Side chains at the interface between a minibinder and YhbY

A phenylalanine on a strand of the target lies between a proline-containing loop and a helix bearing acidic, hydrophobic and basic side chains. Together they form the site studied here on YhbY, a ribosome assembly RNA-binding protein from Lactobacillaceae. An 81-residue minibinder meets it with two helices and an N-terminal loop. All structures and effects come from computation, not from experiment.

Target sequence: MQLTGKQKRYLRSQANTLSPIFSVGKNGLTQNWVDEIVLALAKRELVKISLQQSADETAKEVADFIEAHSDITVAQTIGRTVVLYLPAKEDKYKKISLDLAKI

Starting binder sequence: GFLNMAGLTEAEVRARYRQFVRQVYASFGSDVRFERAQARGEGISAAELERDIREAAEVHGELLELAYEKLLEGLEAARRQ

Folding the sequences together gives this model.
């Protein structure tokens, strides 16, 4: 999904207060790990992940893997963190996606 | 992956569910160990650490609930084949 500059700025502003809830360590990247994140996004629409020092991958490699194996949009990569966006399917969880539609 | 169970037998659905649940527990353990290590290195308060661990636990609990719902969907689809 392509995001406009304004939409990306909005997602980054919303992500500033998030703590990472997933991390990448020596176990690396797998489809099941990406599926974990997809399920977490179903209620949250926006999550932040971090790379442990033990991770061999760069933030860009993690972002590329996630986008290649899901419908998740990477909203930001900064240092060792990656911000991930996926609109919720159920209306009751649509918050950020509704905001994005207005801008 | 676990989210795509089309064409699977019941046995294959159950095997994917078990593997996904192991992934959820493994990632939770890794995330908690990472949070504890970061708290020691960065001087994060005990209250902040407890909050971060609680948030991780809530997320992983929700994942287990959703995974079970996917298991039931997959078994139903397999039985209709």
């Amino acid at each position: 999904m392509q995001l406009t500059g304004k939409q990306k700025r909005y997602l980054r502003s919303q992500a500033n207060t998030l703590s990472p809830i997933f991390s990448v360590g020596k176990n690396g990247l797998t489809q099941n790990w990406v599926d974990e994140i997809v399920l977490a996004l179903a209620k949250r629409e926006l999550v932040k992940i971090s790379l442990q020092q033990s991770a061999d991958e760069t933030a860009k490699e993690v972002a590329d893997f996630i986008e290649a194996h899901s419908d998740i949009t990477v909203a930001q990569t900064i240092g060792r963190t990656v911000v991930l966006y996926l609109p919720a399917k159920e209306d009751k969880y649509k918050k950020i996606s509704l905001d994005l539609a207005k801008i | 992956g676990f989210l795509n169970m089309a064409g699977l037998t019941e046995a294959e659905v159950r095997a994917r569910y078990r593997q996904f649940v192991r992934q959820v527990y493994a990632s939770f353990g890794s995330d908690v160990r990472f949070e504890r290590a970061q708290a020691r290195g960065e001087g994060i308060s005990a209250a902040e650490l407890e909050r971060d661990i609680r948030e991780a636990a809530e997320v992983h609990g929700e994942l287990l609930e959703l995974a079970y719902e996917k298991l039931l969907e997959g078994l139903e689809a397999a039985r209709r084949q």

Each round makes one substitution in the binder and compares it with the baseline, the best design up to that point.

What does E to N at position 55 do? Computed binding goes up, and N55 joins the baseline. On helix 2, the glutamate only grazes target S19, and the asparagine only grazes target I21. Binder H60, however, now rests against target F22, so the benefit of the shorter, neutral side chain may be indirect.

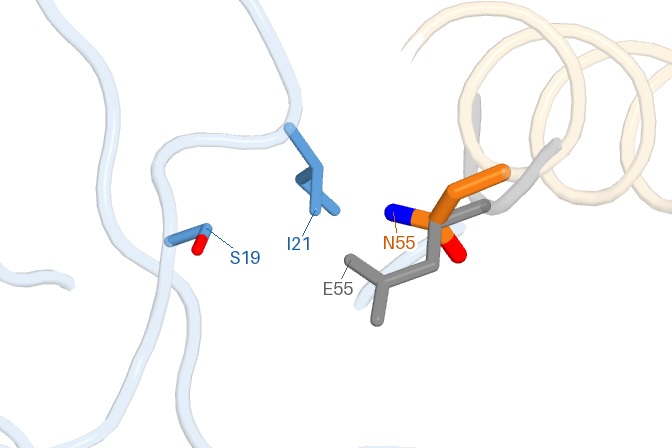
E to N at position 55, with the old side chain in gray, the new one in orange, and target S19 and I21 in blue. Here and below, any dashes link polar atoms that lie close in one sampled model; a bond that most other predictions lack is treated as absent in the text.

How does F to L at position 34 fare? The variant is predicted to bind far more weakly, so F34 stays. This helix 1 ring lies against target S23 and Q52, and with leucine the binder cannot be placed reliably. A broad, flat ring probably covers this polar surface better than a smaller, branched side chain.

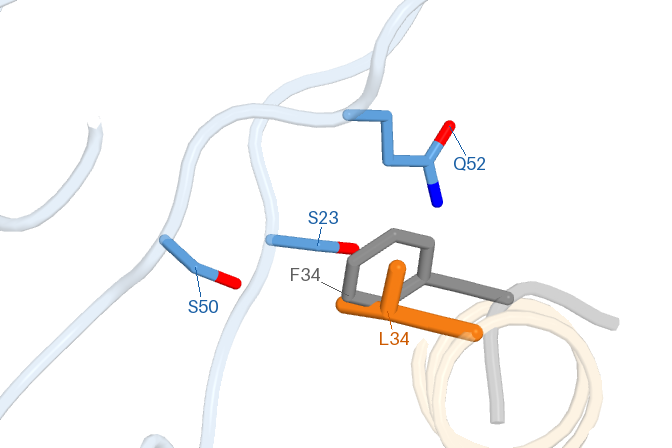
F to L at position 34, with target S23, S50 and Q52.

What follows from S to K at position 27? The modelled interaction gets weaker, and the serine is kept. From helix 1, it hydrogen bonds to target E36. Lysine might be expected to pair with that acid, but it bonds to the backbone of target S23 instead. Binder Q23 also loses its contacts with target W33 and E36, and new hydrogen bonds elsewhere apparently do not compensate.

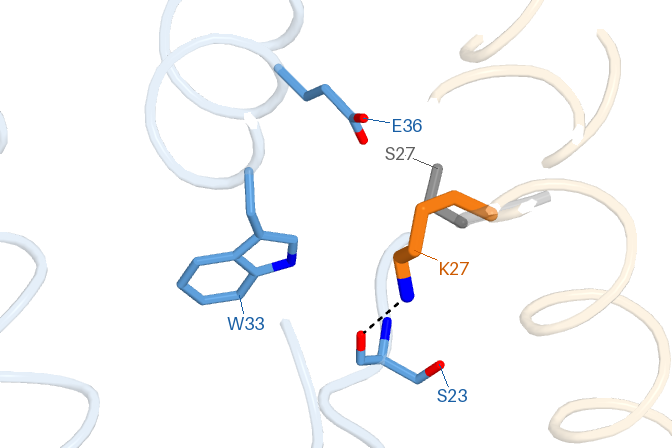
S to K at position 27, with target S23, W33 and E36.

What is the effect of V to S at position 59? Predicted binding is greatly reduced, and the baseline stands. The valine, on helix 2, nestles against target I21 and F22, whereas the serine variant yields no trustworthy model of the complex. This baseline seems to depend on the valine to cover those two hydrophobic residues.

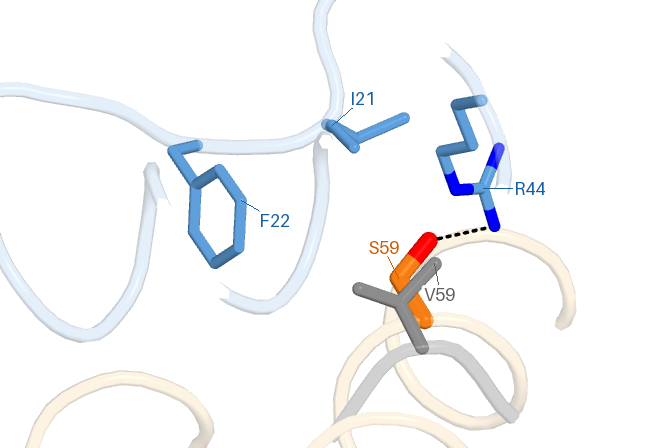
V to S at position 59, with target I21, F22 and R44.

How does the design respond to D to I at position 31? It is predicted to bind more tightly, and I31 is carried forward. The helix 1 aspartate touches target F22 and hydrogen bonds to the side chain and backbone of target S23. Isoleucine trades those bonds for contact across target P20, I21 and F22, while binder S30 takes over the bonding to S23 and binder V59 leaves F22. The likely gain is that a nonpolar patch no longer has a charge pressed against it.

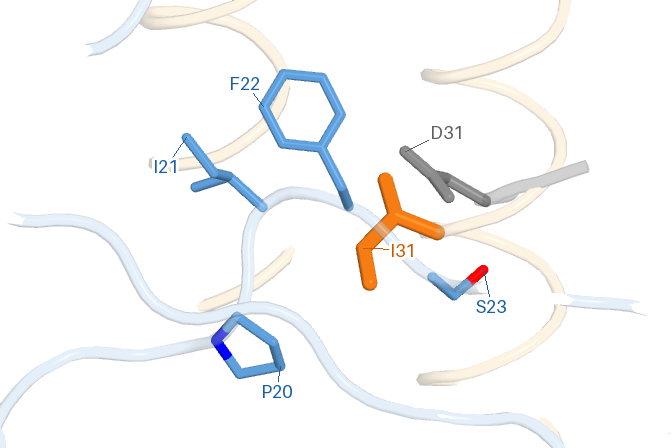
D to I at position 31, with target P20, I21, F22 and S23.

What comes of E to D at position 58? Predicted binding is essentially unchanged, so E58 remains. Either acid on helix 2 only brushes target R44, which suggests that shortening the side chain puts little at stake.

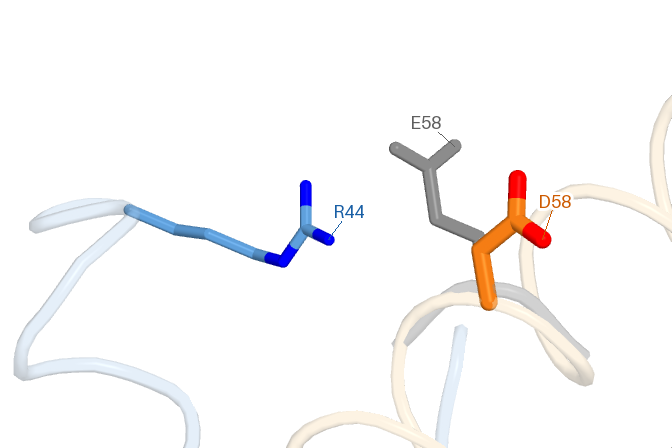
E to D at position 58, with target R44.

What happens with Q to R at position 23? Computed binding goes down sharply, and the substitution is dropped. The glutamine on helix 1 leans on target W33. Arginine keeps that contact, reaches target N32 and forms a salt bridge with target E36. Yet binder V24 and L63 both lose touch with E36, and binder S30 loses a backbone hydrogen bond to target S23. The bulky side chain appears to gain its charge pair at the expense of the surrounding fit.

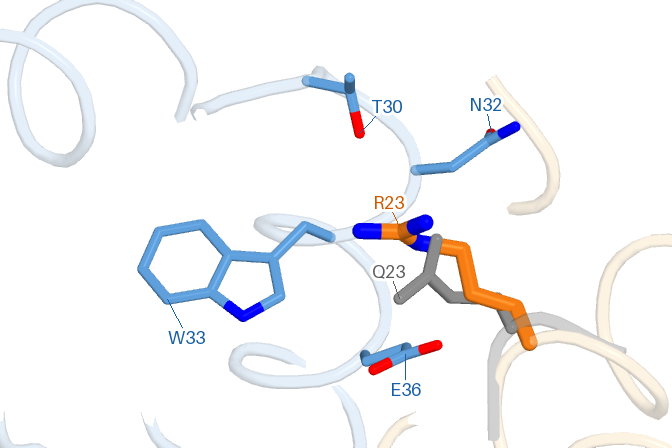
Q to R at position 23, with target T30, N32, W33 and E36.

Where does I to M at position 31 rank? It is about level with the baseline by the score, and I31 stays. Methionine still covers target I21 and F22 but touches S23 in place of P20. Contacts elsewhere shift in both directions, with gains at target T30 and N32 and losses at target S19 and R44. A flexible hydrophobic chain seems to serve as well as a branched one.

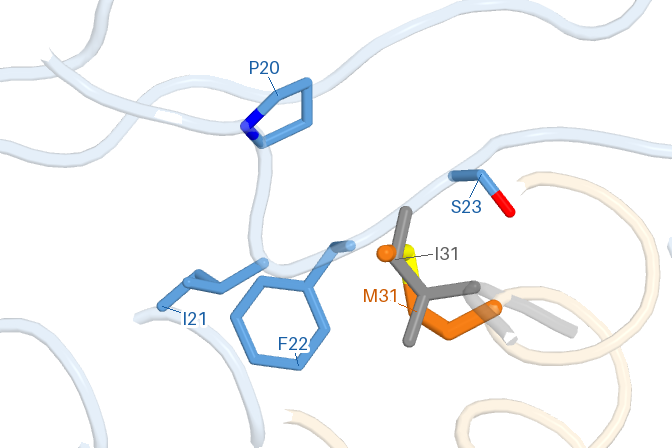
I to M at position 31, with target P20, I21, F22 and S23.

How does I to H at position 31 compare? The modelled interaction is about as strong as before, so the baseline is retained. Like isoleucine, histidine spans target P20, I21 and F22. It adds hydrogen bonds to the P20 backbone and to target S23, but binder S30 loses its own bonds to S23. A polar, mostly uncharged ring thus appears acceptable when it covers the same patch.

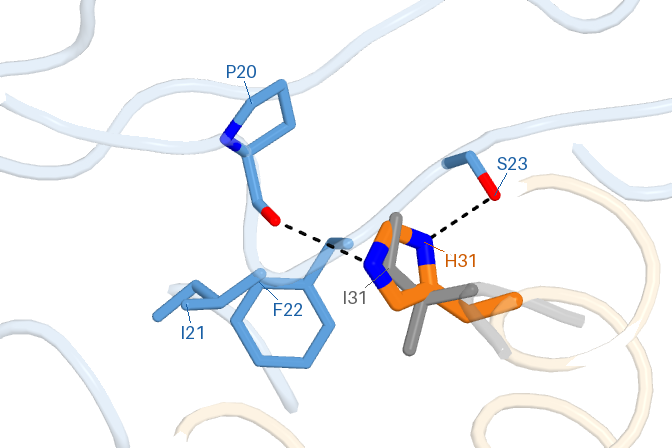
I to H at position 31, with target P20, I21, F22 and S23.

What does I to V at position 31 bring? Computed binding holds roughly steady, and isoleucine is again kept. Although one carbon smaller, valine reaches target P20, I21 and F22 and also touches S23. Taken together, the variants suggest that covering this patch without a negative charge matters more than exact shape.

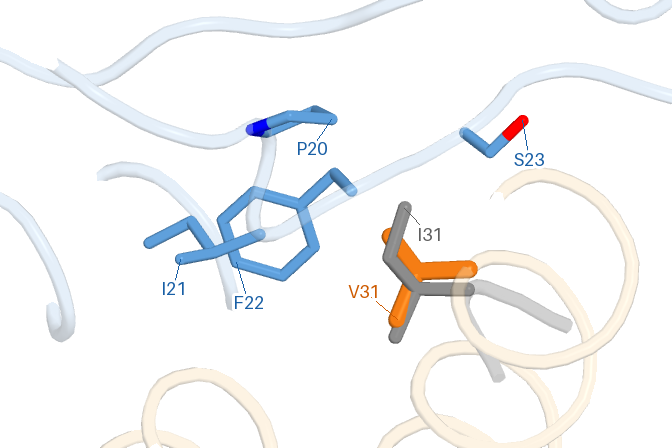
I to V at position 31, with target P20, I21, F22 and S23.

How does S to N at position 27 turn out? The design is predicted to bind much more weakly, and S27 stays. In this baseline the serine touches target F22 as well as hydrogen bonding to target E36. Asparagine preserves the bond but not the F22 contact. Binder F20 also parts from target D35, and binder Q23 leaves target W33 for N32 and E36. Bonding to E36 is evidently not enough, and the larger amide may unsettle the seating of helix 1.

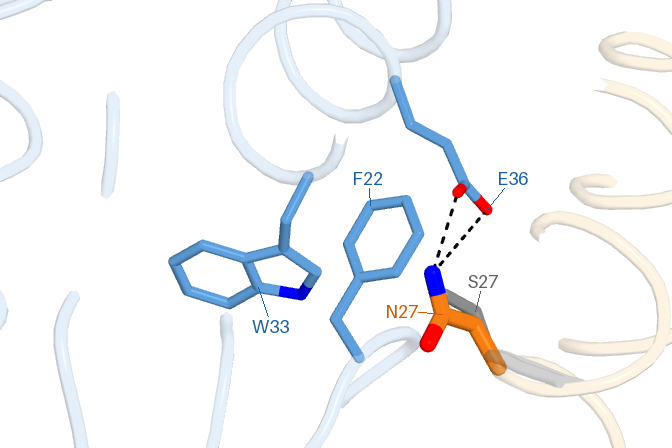
S to N at position 27, with target F22, W33 and E36.

What results from V to Y at position 24? The variant is inferior by the score and is set aside. The helix 1 valine sits against target E36, which the much larger tyrosine hardly contacts. Despite some gains elsewhere, binder L3 loses target D35 and V38, and binder F20 loses D35, as though the ring pushes this part of the binder off the target helix.

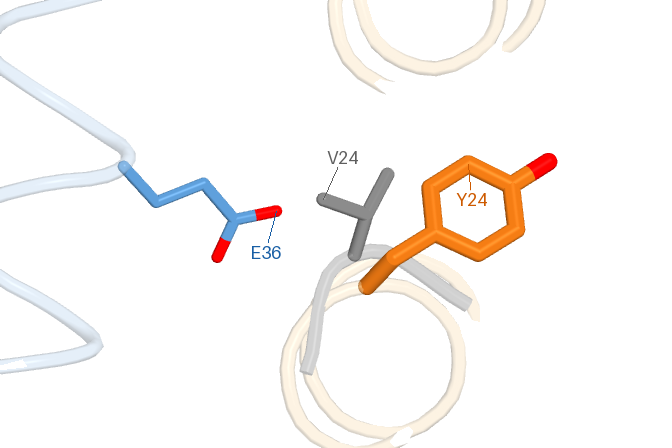
V to Y at position 24, with target E36.

What about S to Y at position 27? The modelled interaction gets far weaker, leaving the baseline as it is. Serine fits against target F22 and E36, but the tyrosine variant has no dependable bound arrangement from which to read contacts. Lysine, asparagine and tyrosine are all larger than serine and all do worse, which points to limited room here.

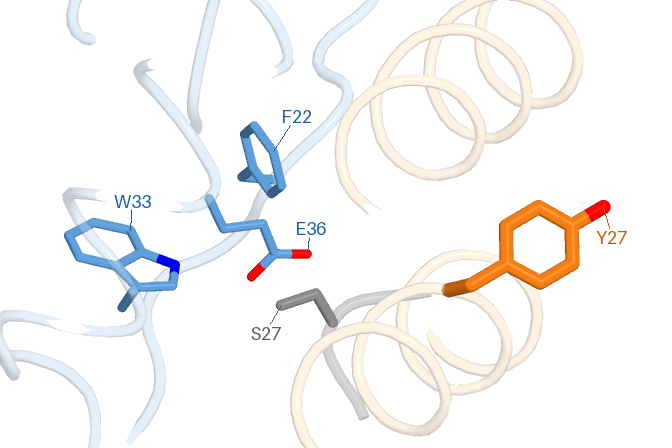
S to Y at position 27, overlaid on the baseline's pose, with target F22, W33 and E36.

What does V to S at position 59 do on the present baseline? Predicted binding is about the same, and V59 is retained. Valine touches target I21 and R44. Serine keeps only I21, while binder L66 picks up target K43. The same substitution is very costly alongside D31, and the two baselines differ only at that position. Plausibly, I31 now covers target I21 and F22 well enough to make the valine dispensable.

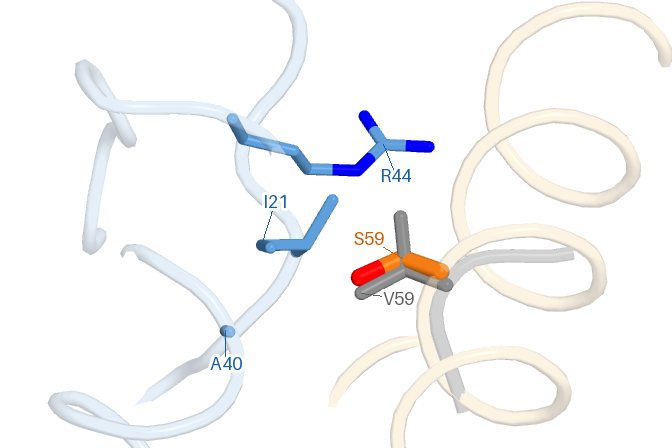
V to S at position 59, with target I21, A40 and R44.

How does Q to D at position 23 fare? Predicted binding is improved, and D23 enters the baseline. The glutamine's contact with target W33 gives way to a hydrogen bond with target N32, which binder F20 now touches too. These gains seem to outweigh both placing a negative charge near target E36 and losing the contact between binder L63 and E36. Charge alone would rank aspartate and arginine here in the opposite order.

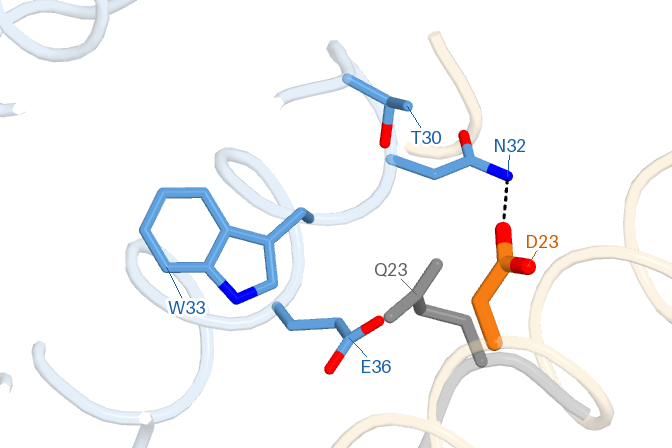
Q to D at position 23, with target T30, N32, W33 and E36.

What is the effect of G to R at position 41? Computed binding barely moves, so G41 stays. The helix 1 glycine has no consistent partner, whereas arginine reaches target Q53. Binder L63 regains target E36, but binder F34 loses target P20 and L51, so the gains and losses may cancel.

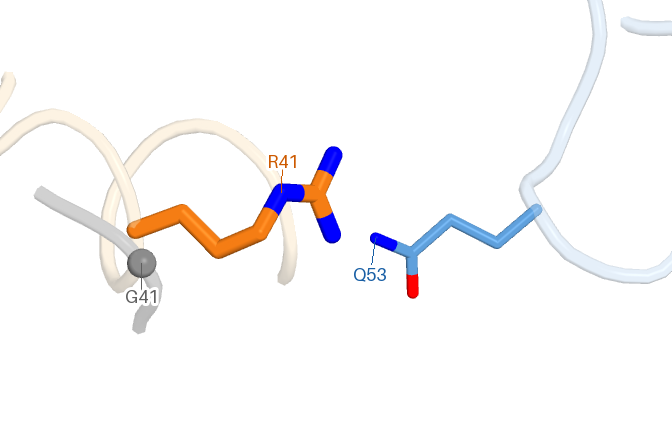
G to R at position 41, with target Q53.

What follows from L to V at position 63? The modelled interaction gets stronger, and V63 is adopted. On helix 2, leucine contacts target F22, L39 and A40, and valine keeps only the latter two. Binder V59 now reaches A40, while target K43 gains a salt bridge with binder E65 and a contact with binder L66. The smaller side chain may let helix 2 settle against the target helix, although binder S30 and F34 give up some contacts.

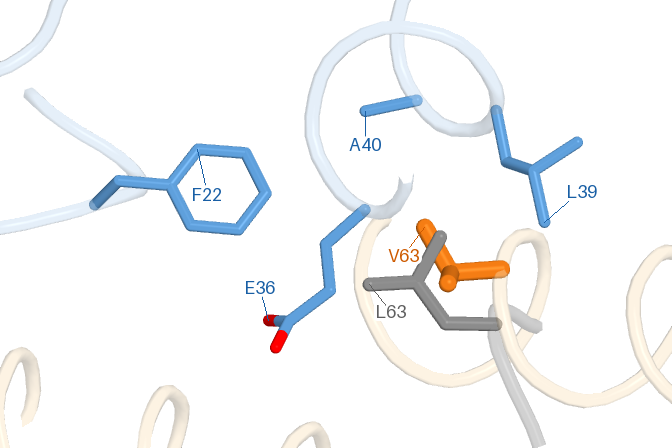
L to V at position 63, with target F22, E36, L39 and A40.

The best design overall combines Q to D at position 23, D to I at position 31, E to N at position 55 and L to V at position 63. It is far superior to the start by the score, and its interface is predicted with confidence.

Final binder sequence: GFLNMAGLTEAEVRARYRQFVRDVYASFGSIVRFERAQARGEGISAAELERDIRNAAEVHGEVLELAYEKLLEGLEAARRQ

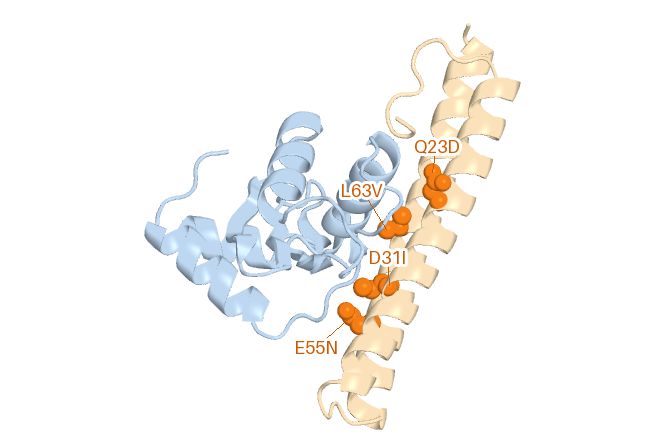
The whole final complex, with the target in pale blue, the binder in pale orange, and side chains that differ from the start as orange spheres.

The predictions favor a binder that covers target P20, I21 and F22 with an uncharged side chain at position 31, where isoleucine, valine, methionine and histidine do about equally well. They also prefer phenylalanine at 34, a small serine at 27 bonded to target E36, compact valines at 24 and 63, aspartate at 23 bonded to target N32, and asparagine over glutamate at 55. Valine at 59 matters greatly with D31 but little with I31, and the substitutions at 41 and 58 make little difference. In the final model, binder L3, F20 and L66 surround target L39, and binder E62 and E65 pair with target R44 and K43, though no round varies these positions.

The predictions disfavor larger side chains at 24 and 27, leucine at 34, aspartate against the hydrophobic patch, and arginine at 23, whose salt bridge comes with lost contacts around it.